The target is the bacterial transcriptional repressor NrdR: MLCPYCRNAETRVVDKRDSADEPVSRRRRECTRCSKRFTTYERLEDLPIKVVKKDGSLQDYDRDKIKRGIRIASQKRLADENINSMVDDIEMKILNRKSTKVAASDIGRMVLTRLKSSDKIAYMRFASVFLDFSGIEEFKEELEKIK

The starting design is a 64-residue minibinder: QDEEILDRARRLVDRAEEDFRRRRRGMDDEEYLGRVARLLNRLMNILADGEDVEEDRRYIARLR

Folding the sequences together gives this model.
Amino acid sequence: MLCPYCRNAETRVVDKRDSADEPVSRRRRECTRCSKRFTTYERLEDLPIKVVKKDGSLQDYDRDKIKRGIRIASQKRLADENINSMVDDIEMKILNRKSTKVAASDIGRMVLTRLKSSDKIAYMRFASVFLDFSGIEEFKEELEKIK
Amino acid sequence: QDEEILDRARRLVDRAEEDFRRRRRGMDDEEYLGRVARLLNRLMNILADGEDVEEDRRYIARLR
């Protein structure tokens, strides 16, 4: 890896710090020429997950889609830190599955579970659209769940 | 504030259920579905506290 200060090609890891609760490795590097130190982060380039949509089609998993959906449902009610934490938790649940496929409906339920405990208005806004209600009884059932 | 919004939604649902129960037999399926759609739209407006949410709803629907 090139040194960001002098562009020397040789840098070495001098310390390694990993968080037990994140899929990210943090490394402290030192340039062999200028002796300056800098920090690098290692994470997976791509998650090997496909999402099965309602129509049966497959899409690549996209963290930003889920994040935007939650932000939209919550408007200004939830801080970005809370939304990121929810998405991190959902990703961990997806990665702990034995399959490389997950239904969009399963992801939506994971979102609803977390919204239910965080913001009842955001829960109802997300549920009323995502669950595609065809009758008033379904809306009422969701309202009863958040009493 | 949040409980007031949810209570408004609950009252609208309760009134609508009673009205549908009384009138369902005199109503064909297409009219029933139209009234349900309009009611769901009113409920969404209550939850949004009057803000326009058309694009937001379309985005969430695409996540399905």

The binder has three helices. Helices 1 and 2 lie against a largely helical part of the target that includes I121, I136, F139 and K140, while helix 3 runs past target I72, F126 and F130. All structures and outcomes here come from a structural model, so they are plausible predictions that no measurement has checked. Each trial makes three swaps in the current lead, the best binder so far.

Problem: What does R10E/V13A/A37R do to the starting design?

Solution: Computed binding goes up, and this becomes the current lead. On helix 1, E10 keeps its contact with target L143 and adds a salt bridge to target K147, which may outweigh having target E144 nearby. The smaller A13 retains valine's partners, and R37 makes no lasting contact.

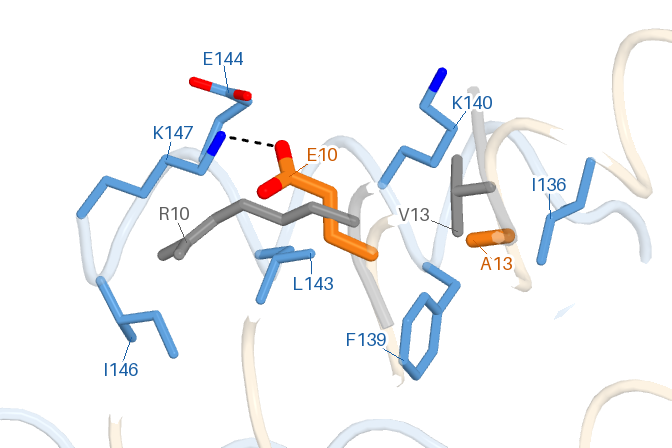
V13A and R10E are shown near target I136, F139, L143 and K147, with old side chains gray, new ones orange and target residues blue. Throughout, dashed lines are the polar contacts of just the one model drawn; some don't hold up in repeat predictions, and the text doesn't count them.

Problem: How does Y32L/L40K/L63M fare?

Solution: It is predicted to be very damaging and is dropped. Helix 2's L40 rests against target F133 and F139, whereas lysine only hydrogen-bonds to the F133 backbone. A charge probably suits this aromatic patch poorly, though binder L32 also loses tyrosine's faint contacts and M63 shifts from target K65 to G69.

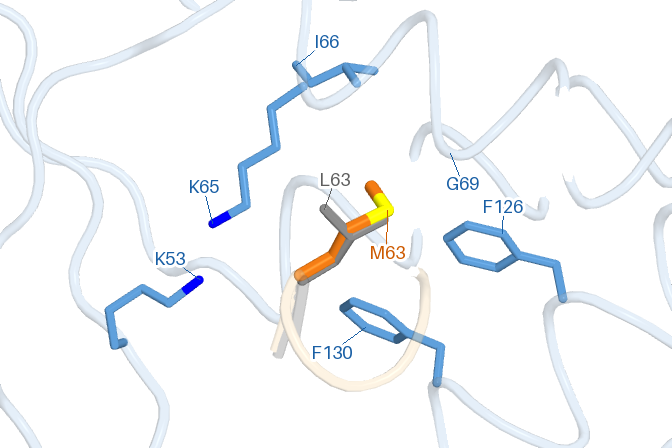
L63M is shown among target K65, G69, F126 and F130.

Problem: What happens with E51K/R57K/R62G?

Solution: The set is predicted to be advantageous and is carried forward. Its own contacts hardly explain why: K51 still grazes target Q75, K57 still meets target V129, and G62 keeps a backbone hydrogen bond to target K53. Elsewhere, binder R64 gains a hydrogen bond to the target's V129 backbone.

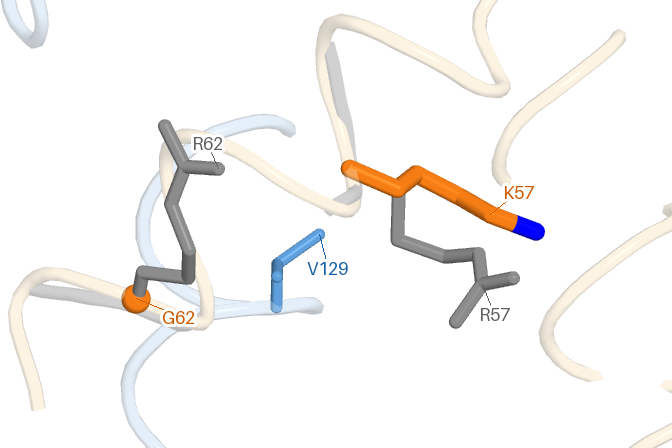
R57K and R62G appear with target V129.

Problem: What is the effect of L6E/K51N/Y59I?

Solution: Computed binding falls sharply, so the current lead stays. Binder L6 nestles against target I121 and I146, greasy side chains that glutamate only brushes. On helix 3, I59 loses tyrosine's contact with target G69 and its hydrogen bond to the target's K65 backbone. Either swap could be responsible.

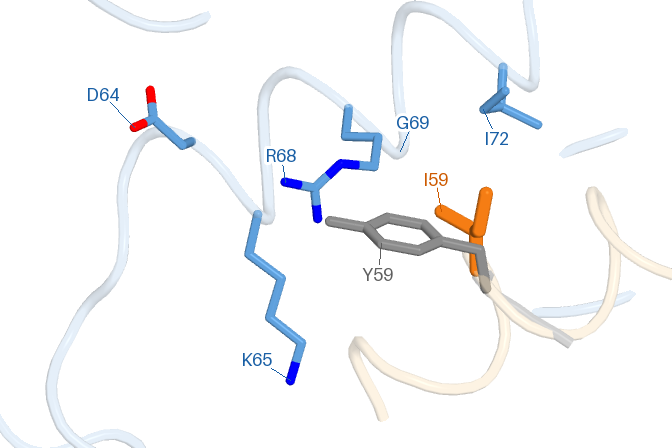
Y59I is drawn beside target K65, R68, G69 and I72.

Problem: Does D2A/K57R/R64Q change anything?

Solution: Computed binding goes down, and the swaps are discarded. Alanine cannot keep D2's salt bridge to target R77, and at the binder's far end Q64 replaces a salt bridge to target D132 with a hydrogen bond. Losing two charge pairs is a likely cause.

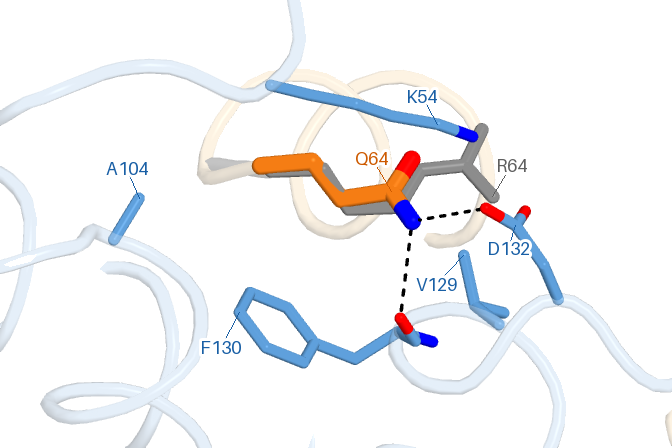
R64Q is shown with target K54, F130 and D132.

Problem: Where does M44L/D56I/Y59E take the design?

Solution: Computed binding rises greatly, giving a new current lead. I56 gives up a salt bridge to target R125 but offers target I72 a hydrophobic partner. E59 trades tyrosine's contacts with target K65 and G69 for a salt bridge to target R68, while L44 stays against target R125. Binder L47, A48 and K51 also gain backbone hydrogen bonds, suggesting a closer fit, though no single swap can be credited.

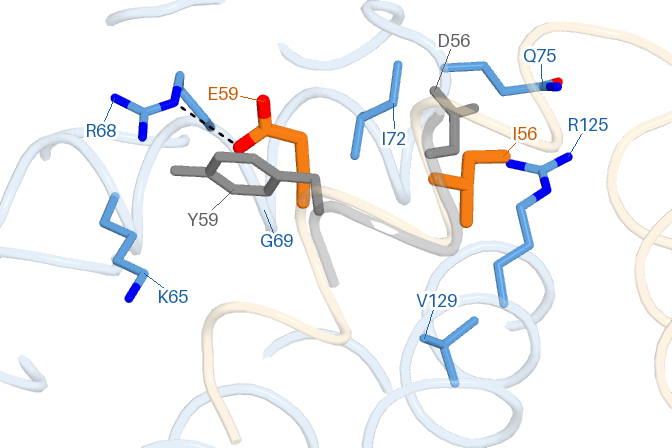
Y59E and D56I appear near target R68, I72 and R125.

Problem: What about L6W/A48D/I56L?

Solution: This is predicted to be severely damaging and is set aside. The model cannot place the binder reliably, so its new contacts are unknown. Tryptophan may be too bulky where L6 meets target I121 and I146, but the other swaps also alter interface residues.

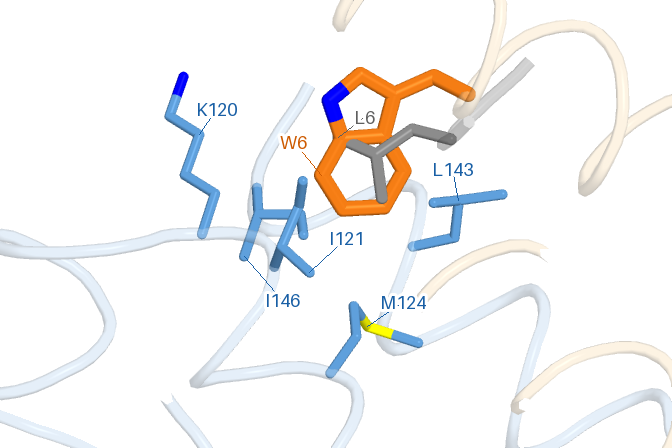
L6W is drawn with target I121, M124 and I146.

Problem: How does the design respond to D2E/L47V/A48S?

Solution: Modelled binding goes down, leaving the current lead in place. E2 gains a salt bridge to target R77, but on helix 2 the shorter V47 no longer reaches target F139, and S48 loses the backbone hydrogen bond to target Q75. Those losses may outweigh the new charge pair.

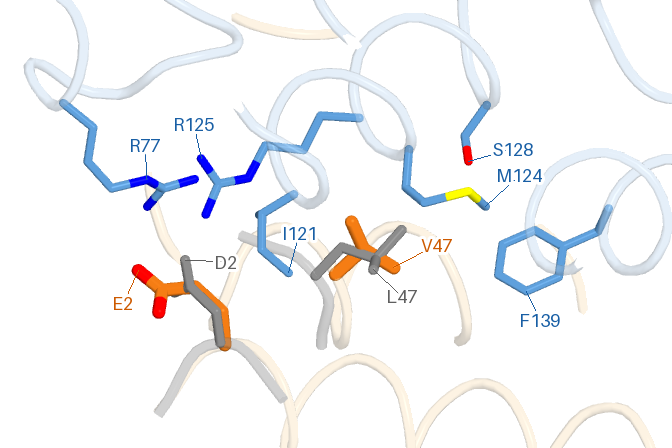
L47V and D2E are shown with target R77, I121, M124 and F139.

Problem: What comes of L6P/L43W/E55M?

Solution: Computed binding drops steeply, and the set is rejected. No dependable bound arrangement emerges. Proline could disrupt helix 1, since it lacks the amide hydrogen a helix uses, and W43 could crowd target F139, but both explanations are inferences.

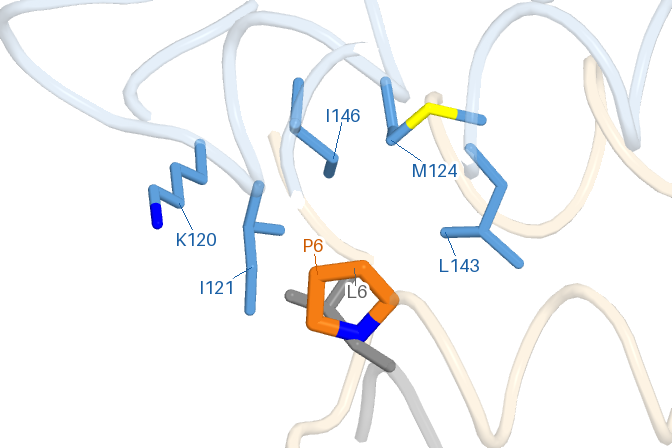
L6P is laid onto the earlier design's pose, near target I121 and I146.

Problem: How does V36T/N45R/I56E compare?

Solution: It is predicted to be tolerated, with no real change, and is not kept. T36 still touches target G135, and R45 has no steady partner. E56 keeps contact with target I72 and restores the salt bridge to target R125, while binder L47 and K51 lose backbone hydrogen bonds. Position 56 apparently need not be hydrophobic.

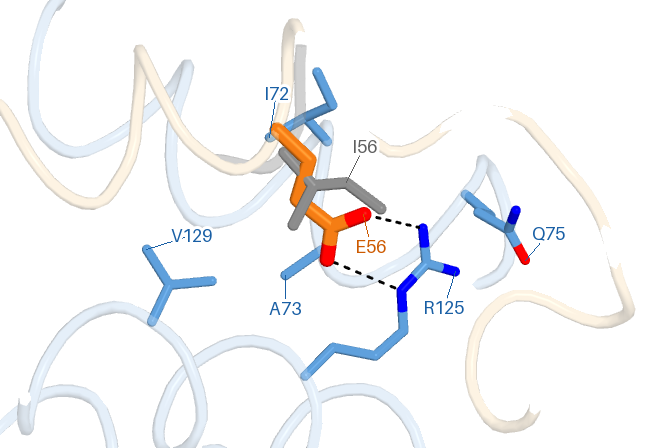
I56E appears beside target I72 and R125.

Problem: What does K57R/E59Y/G62R do?

Solution: Computed binding holds about level, and the current lead stands. All three swaps restore starting residues. Y59 loses the salt bridge to target R68 but still lies against it and target I72, while R62 adds packing with target K65 near the like-charged R68. That bridge therefore looks dispensable.

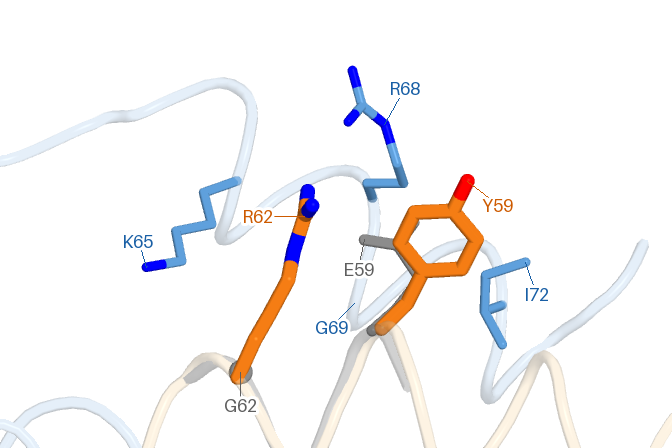
E59Y and G62R are drawn with target K65, R68 and I72.

Problem: What follows from L6A/L43F/I60F?

Solution: The combination is predicted to be highly damaging and is abandoned. The binder's placement becomes uncertain. Alanine may leave a gap beside target I121, while the phenylalanines may overfill the spaces where L43 meets target F139 and I60 meets target F126 and F130.

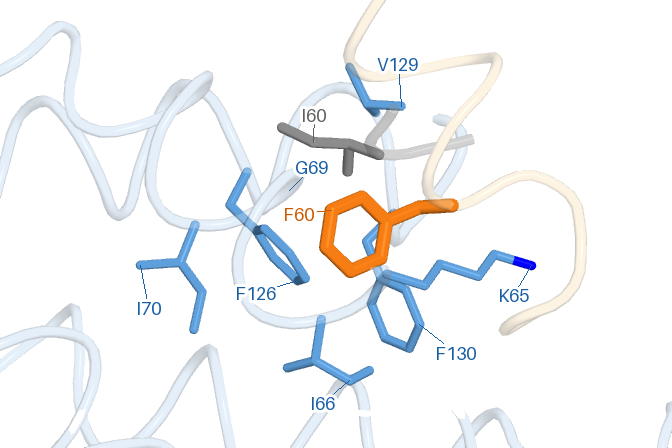
I60F is shown among target F126, V129 and F130.

Problem: How does A13L/L39F/K51E turn out?

Solution: These swaps are predicted to be neutral and are not adopted. L13 and F39 both keep contact with target I136, which seems to have room for larger neighbors. In the binder's loop, E51 hydrogen-bonds to target Q75, as K51 does through its backbone.

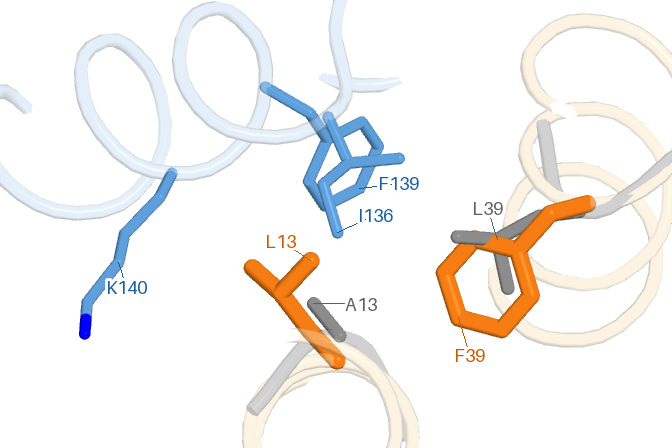
A13L and L39F appear with target I136, F139 and K140.

Problem: What is the result of A13V/E17Q/L63W?

Solution: Computed binding goes down, so nothing is carried forward. Q17 reduces a salt bridge with target K140 to a hydrogen bond. W63 reaches further, to target I107, G108 and V111, but loses the backbone hydrogen bond to target K53. Touching more residues need not mean fitting better.

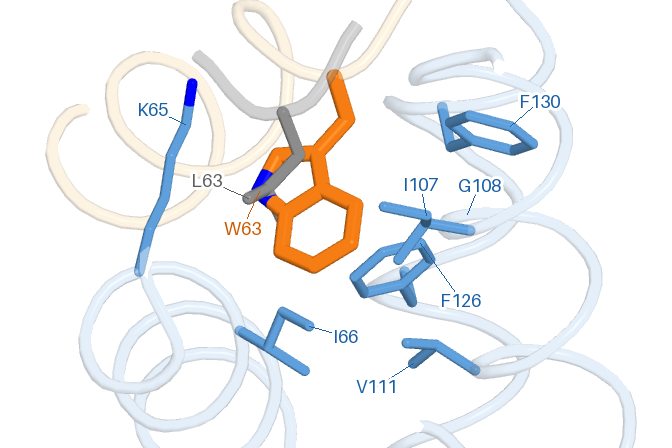
L63W is drawn among target I107, V111, F126 and F130.

Problem: How does E17R/L43F/R64I play out?

Solution: Predicted damage is large, and the current lead is retained. R17 pairs with target E137 but puts a positive charge beside target K140, glutamate's former partner. I64 loses the salt bridge to target D132 and the hydrogen bond to target V129. F43 still meets target F139, though its bulk may add to the cost.

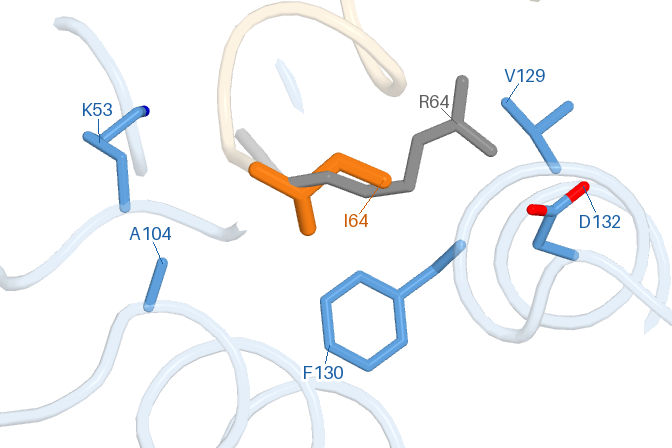
R64I is shown near target V129, F130 and D132.

Problem: What happens with E10Y/I56F/L63Y?

Solution: Computed binding goes far down, and the swaps are left out. Y10 forfeits the salt bridge to target K147, and Y63 loses target K53 and F126 while reaching toward target I107. F56 gains contacts, but binder A48 and K51 lose their backbone hydrogen bonds to target Q75. The three rings may push the binder out of its close fit.

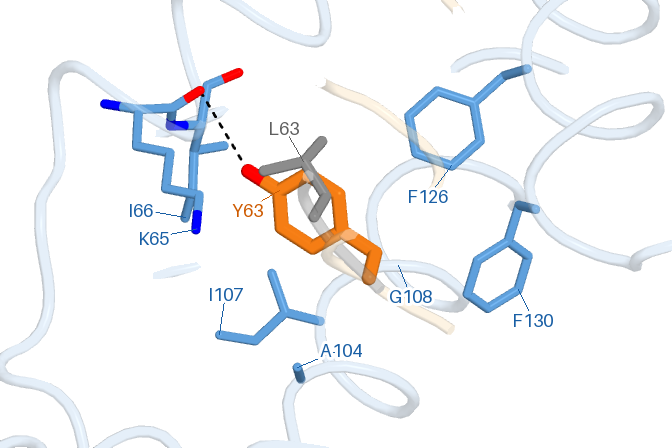
L63Y appears with target I66, I107, F126 and F130.

The best design combines R10E/V13A/A37R, E51K/R57K/R62G and M44L/D56I/Y59E, and is predicted to bind far better than the start: QDEEILDRAERLADRAEEDFRRRRRGMDDEEYLGRVRRLLNRLLNILADGKDVEEIKREIAGLR

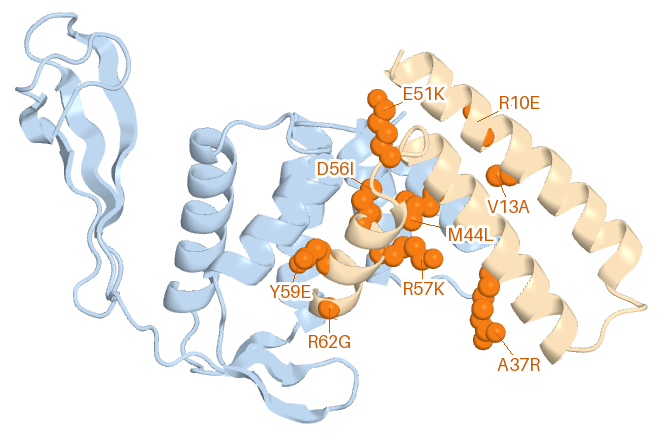
The final complex shows the target in pale blue and the binder in pale orange, with side chains that differ from the start as orange spheres.

For NrdR, the predictions favor medium-sized aliphatic side chains at the heart of the interface. Binder L6 covers target I121 and I146, binder L40, L43 and L47 surround target F139, and binder I60 and L63 sit against target F126 and F130. Every trial that alters one of these six lowers computed binding, although each such swap comes with others.

Around that core, the model favors complementary charges: binder E10 with target K147, binder D14 and E17 with target K140, and binder R64 with target D132. Binder positions 13, 39, 51, 56, 59 and 62 look more forgiving, with isoleucine or glutamate serving at 56 and glutamate or tyrosine at 59. The predictions argue against putting charges, proline, aromatic rings or shorter side chains in the six core positions, and against giving up the salt bridges at binder positions 10, 17 and 64.